Interviewer: What is the target?

Designer: An immunity MXAN-0049 domain-containing protein from Paenibacillus, or possibly one domain of it. The site is mostly loops, with some helix and strand, and mixes hydrophobic and charged side chains.

Interviewer: The target sequence is: MCYILLPAEIYPDRYWFKYSFHDSPDHLNFKKGTVQKDWAKSPKFHLQGEVDLGRLLHFDWFMTDGPDLIGPRLASLIRKYAPRDVQLIDAEVTVNGEPLKGFQVPNITSVINCLDMEESVYVPLLPGVHGSPPHFISVAFRPDALQGHGLVRSNEDISLIVASAEFVEACHAESITGIRFQENL

The starting 69-residue minibinder is: SPFLDEARELVRTGRLTKARADDLARRFRASSERRRHHPLEGDTPNSPYSEAVLMDQVMIFLYGLVAAQ

Folding the sequences together gives this model.
């Protein structure tokens, strides 16, 4: 059994990080499953206003206008349950004018053909454009979809992140926040 | 729109033909207009498709297209 990783349904707008696009790597570098080998600039994030740090740090997966961003608890779970699937890249994070340590961009580098495209329902995102990415209405998984991987990007739709039952169980056991998991669309 | 802006920039730098960019712009605008009048089925709590995710999808597609040419 595998699950689609989704953002939390409730996430306060004031906890959305801003990515420093002009002083950071291209955010798409972390969304294509491509291993990053050389980054002269660290990915940089900040919150625009002042926040209660304790309330912010209740989250483990953080919403941003750039790459995905995670805190140390979720990073530790990834190292344990999906160590070969994710490149963890140290992020420079500023909150209330102070740097925070232990935050990382999770570059999911395992790209797997995991969807049954005959049983899935989708429309083209750009109708009439040859090779348009799909927009899924519903998703069916192949048998043994993840091939033993813990966390992957779908090769059929690179924007879809798919997790193993073991990874999901680990996240639930640690009360990981900021994301949720769903069996299908 | 970042997609339309980038398509224009790719034409200016010679990485995309103007004819291809104009066709993509027309298709993108039509798709965006449809979504404005008929909210995406992905605008439900069960959908992975926020506007930011959809923009990332189309931008990755655009760069993949350029790389294949």

What kind of evidence do we have?

Designer: Every structure and binding outcome here is computed rather than measured.

Interviewer: The first trial is R12L, in binder helix 1, where Arg12 has no lasting target contact. Does it improve binding?

Designer: Yes, predicted binding rises greatly, and this becomes the parent, the design that further changes build on. Leu12 rests against target Val129, and the pose shifts. Binder Arg8 gains target Leu126 and Pro127, while binder Leu24 and Arg27 leave Val129. A nonpolar side chain probably suits this hydrophobic loop better than a charged one.

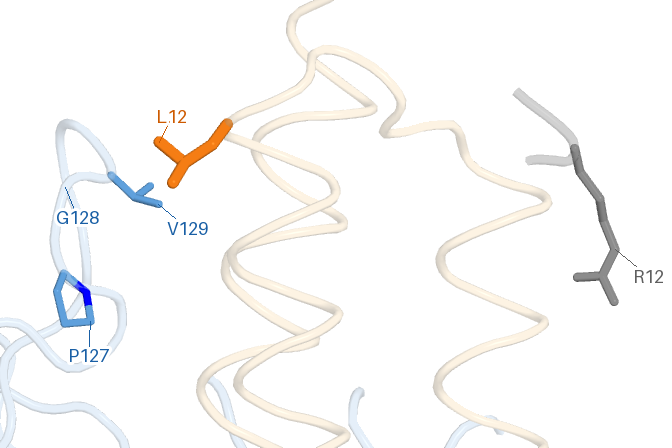
R12L near target Pro127, Gly128 and Val129, with the old side chain gray and overlaid on the new pose, the new one orange and target residues blue. These views use one predicted model apiece and draw its polar contacts as dashes; the text goes by what most predictions agree on, which may be fewer bonds.

Interviewer: L12I alters that leucine on target Val129. Does it bind less well than the parent?

Designer: No, about as well in the prediction, so leucine stays. Isoleucine also reaches Val129, suggesting that either hydrophobic shape serves.

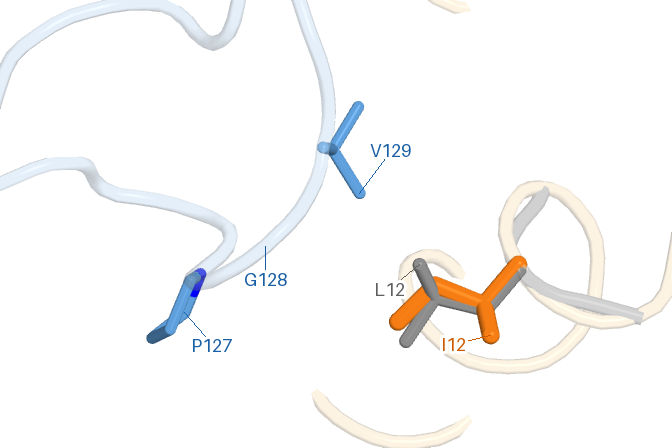
L12I beside target Pro127, Gly128 and Val129.

Interviewer: P48L replaces a helix 3 proline lying against target Leu6, Leu160 and Leu185. Does it compromise recognition?

Designer: No, predicted recognition improves, and P48L joins R12L in the parent. Leu48 only grazes target Trp16, but binder Pro45 settles against target Tyr11, Asp13 and Trp16, while binder Tyr49 leaves target His135 and Phe136. The benefit may come from reseating the helix more than from leucine's own contact.

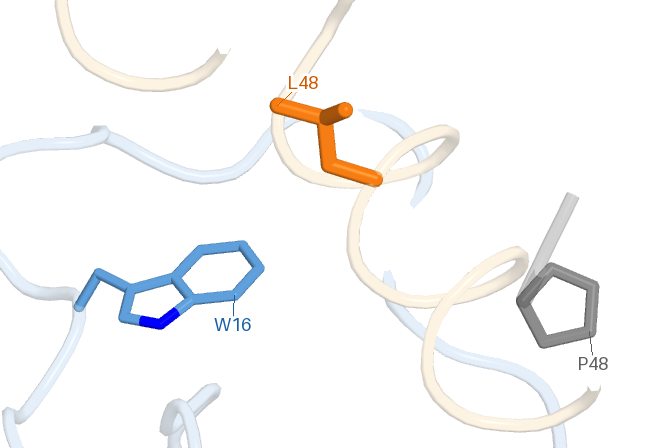
P48L near target Trp16, with the old binder overlaid on the new pose.

Interviewer: V11A trims a helix 1 valine touching target Val129. Is it worth keeping?

Designer: Not especially; computed binding barely changes, and valine stays. Alanine still meets Val129, so the extra bulk seems unnecessary.

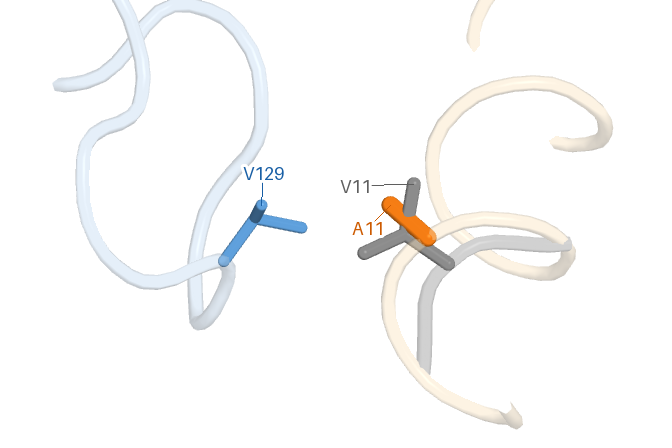
V11A beside target Val129.

Interviewer: In helix 3, Leu54 leans on target His135. Would L54M be a stronger or weaker candidate?

Designer: Neither; it is predicted to be equivalent, so the parent stands. Methionine contacts target Leu125 instead, perhaps an even trade.

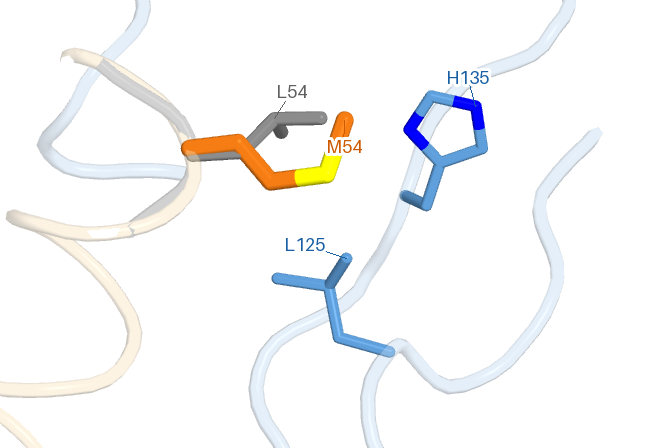
L54M with target Leu125 and His135.

Interviewer: Does L54V, shortening the same leucine on target His135, make it bind better?

Designer: No, modelled binding stays about the same. Valine also switches to target Leu125, which binder Val58 lets go. The position seems to accept several nonpolar shapes, and leucine remains.

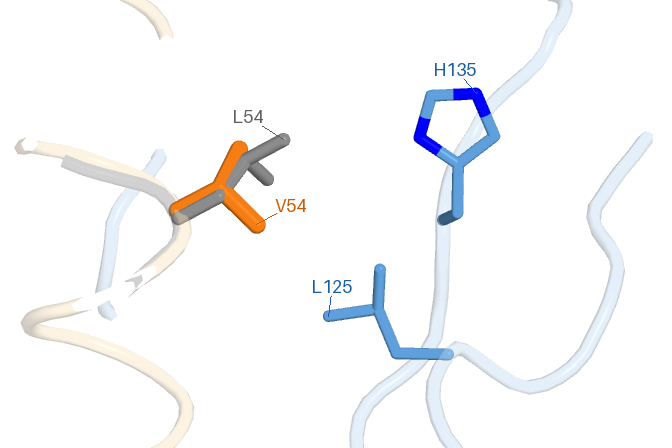
L54V with target Leu125 and His135.

Interviewer: Asp56, in helix 3, hydrogen-bonds to target His27, touches Leu28 and forms a salt bridge with Lys31. Does D56Y bind less well?

Designer: No, it is expected to bind about as well, and the parent is unchanged. Tyrosine lies against target His27 and Leu28, where its ring may make up for the lost polar bonds.

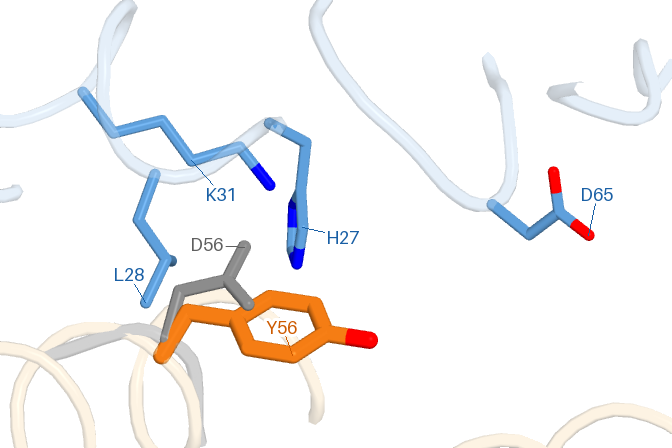
D56Y among target His27, Leu28, Lys31 and Asp65.

Interviewer: His37, in helix 2, just brushes target Gln48. Does H37R compromise recognition?

Designer: No, predicted recognition is essentially unaffected, and histidine stays. Arginine hydrogen-bonds to Gln48, but that bond may do little more than replace one to water.

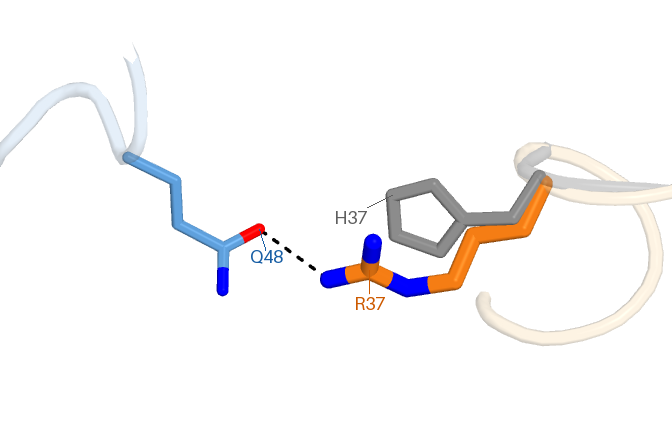
H37R beside target Gln48.

Interviewer: Asn46, in helix 3, hydrogen-bonds to the backbone of target Pro7 and Ala8 and touches Glu9. Is N46M worth adopting?

Designer: Not particularly; predicted binding hardly moves. Methionine sits against all three without those hydrogen bonds, which suggests they are dispensable.

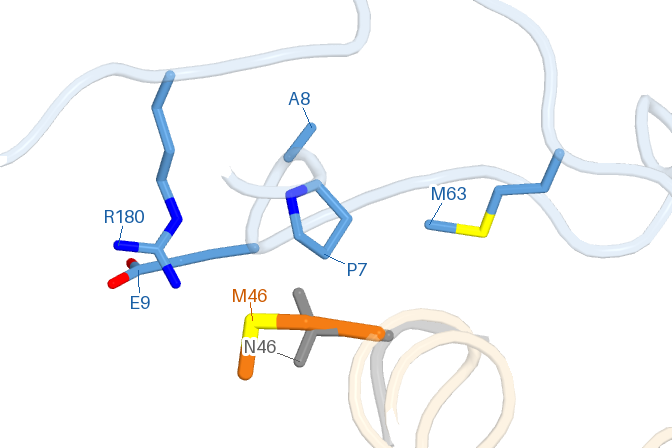
N46M near target Pro7, Ala8 and Glu9.

Interviewer: V58L enlarges a helix 3 valine resting on target Leu125 and Leu126. Stronger or weaker?

Designer: Neither, by the prediction, so valine stays. Leucine keeps both partners while nearby contacts reshuffle. Valine probably covers this patch well enough already.

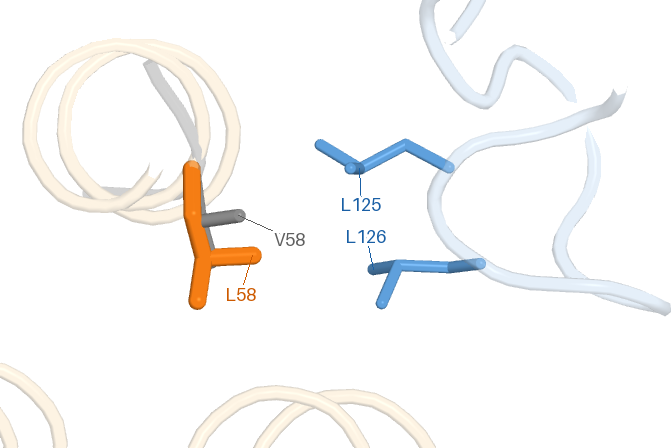
V58L with target Leu125 and Leu126.

Interviewer: Arg36, in helix 2, forms a salt bridge with target Asp13 and lies against Trp16. Does R36E improve binding?

Designer: No, it is predicted to bind worse, and arginine stays. Glutamate pairs with target Lys18 but sits near the negative Asp65, and binder Glu33 loses its own bridge to that lysine. Repulsion and the lost contacts probably outweigh the new pairing.

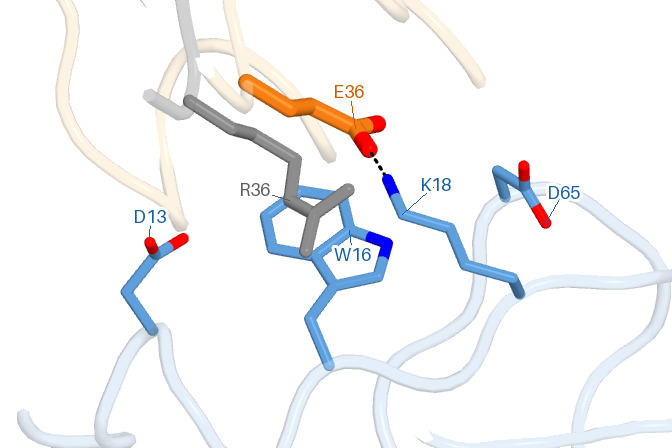
R36E among target Asp13, Trp16, Lys18 and Asp65.

Interviewer: N46A removes the asparagine that contacts target Pro7, Ala8 and Glu9. Does it bind less well than the parent?

Designer: No, computed binding is about equal, and the parent stands. Alanine keeps only target Glu9. Taken with methionine, this suggests that neither size nor hydrogen bonding matters much here.

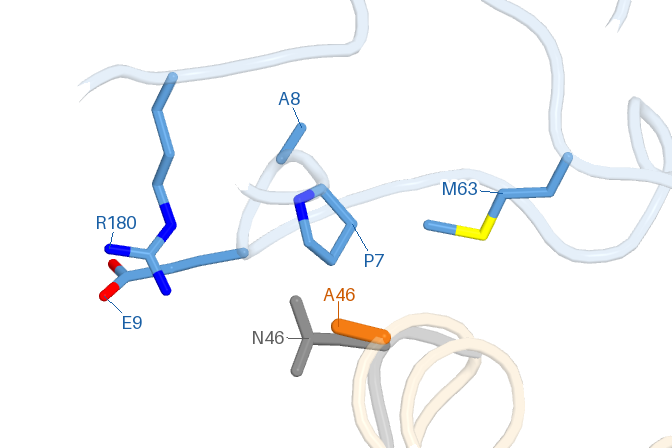
N46A near target Pro7, Ala8 and Glu9.

Interviewer: Phe61, in helix 3, nestles against target Leu126, Val129, Gly131, Ser132 and Pro133. Does F61L compromise recognition?

Designer: No, modelled recognition holds steady, though phenylalanine is retained. Leucine only skims those residues, and the contacts don't explain why the looser fit is tolerated.

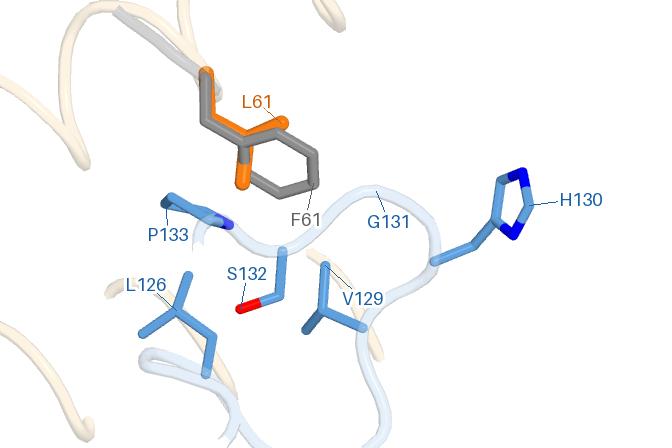
F61L beside target Leu126 and the loop from Val129 to Pro133.

Interviewer: E33L replaces the helix 2 glutamate paired with target Lys18. Would it be worth keeping?

Designer: No, predicted binding declines. Leucine finds no stable partner, and the pose shifts. Binder Leu48 and Tyr49 gain contacts, but binder Arg36 leaves target Trp16, and binder Pro45 leaves target Tyr11 and Asp13. The salt bridge may help hold the parent's pose.

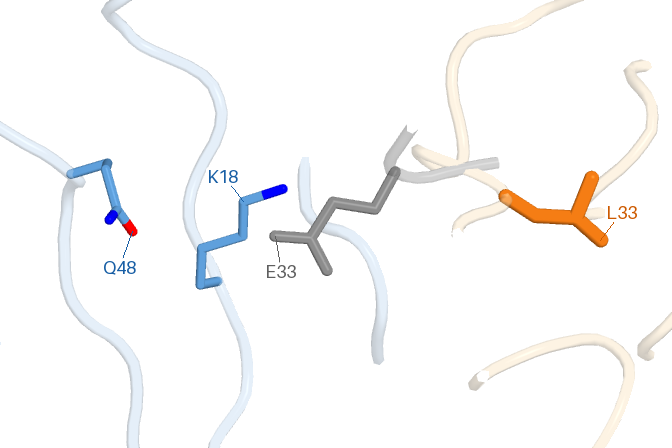
E33L near target Lys18 and Gln48.

Interviewer: Gln57, in helix 3, touches target Leu125, Pro133 and Ser159 and hydrogen-bonds to Asp157. Is Q57I a stronger or weaker candidate?

Designer: It seems equivalent in the prediction, so glutamine stays. Isoleucine keeps the packing without the hydrogen bond, implying that the bond is not essential. Elsewhere, binder His37 gains a hydrogen bond to target Asp13, while binder Pro45 loses target Tyr11, Asp13 and Trp16.

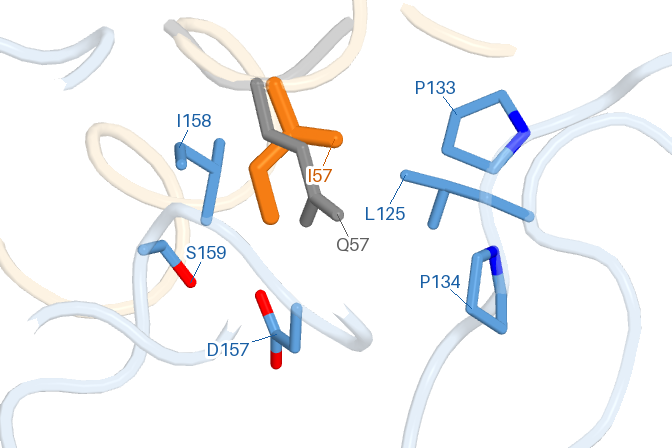
Q57I among target Leu125, Pro133, Asp157 and Ser159.

Interviewer: Which design comes out best overall?

Designer: The one carrying R12L and P48L. It is predicted to bind far better than the start, with a confidently modelled interface. Its sequence is: SPFLDEARELVLTGRLTKARADDLARRFRASSERRRHHPLEGDTPNSLYSEAVLMDQVMIFLYGLVAAQ

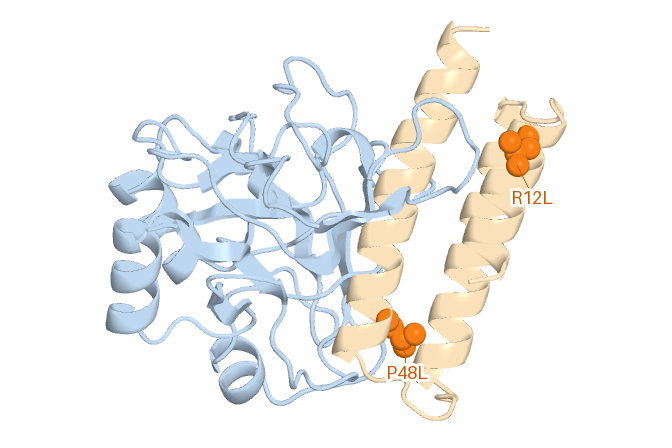
The whole complex, with the target pale blue, the binder pale orange and the R12L and P48L side chains as orange spheres.

Interviewer: So what does this target want from a binder?

Designer: The predictions favor hydrophobic cover for the target loop from Leu125 to Pro133. The clearest preference is leucine or isoleucine over arginine at binder position 12. Binder Leu4, Arg8, Val11, Val58 and Phe61 also line that loop, and positions 11, 58 and 61 each tolerate another nonpolar side chain.

In helix 2, they favor complementary charges: binder Glu33 facing target Lys18, and binder Arg36 facing target Asp13 beside Trp16. In helix 3, they prefer leucine to proline at position 48, probably for how the helix sits. Binder Tyr49 contacts target Trp16 and Asp68, and binder Ile60 and Tyr63 cover target Leu28, though no trial tests those positions. Polar bonds from binder positions 37, 46, 56 and 57 appear optional when changed singly.

What the predictions disfavor is reversing the charge at binder position 36 or trading the glutamate at 33 for leucine. Hydrophobic side chains seem to help where the target offers a nonpolar partner, while that charged patch is better met with opposite charges.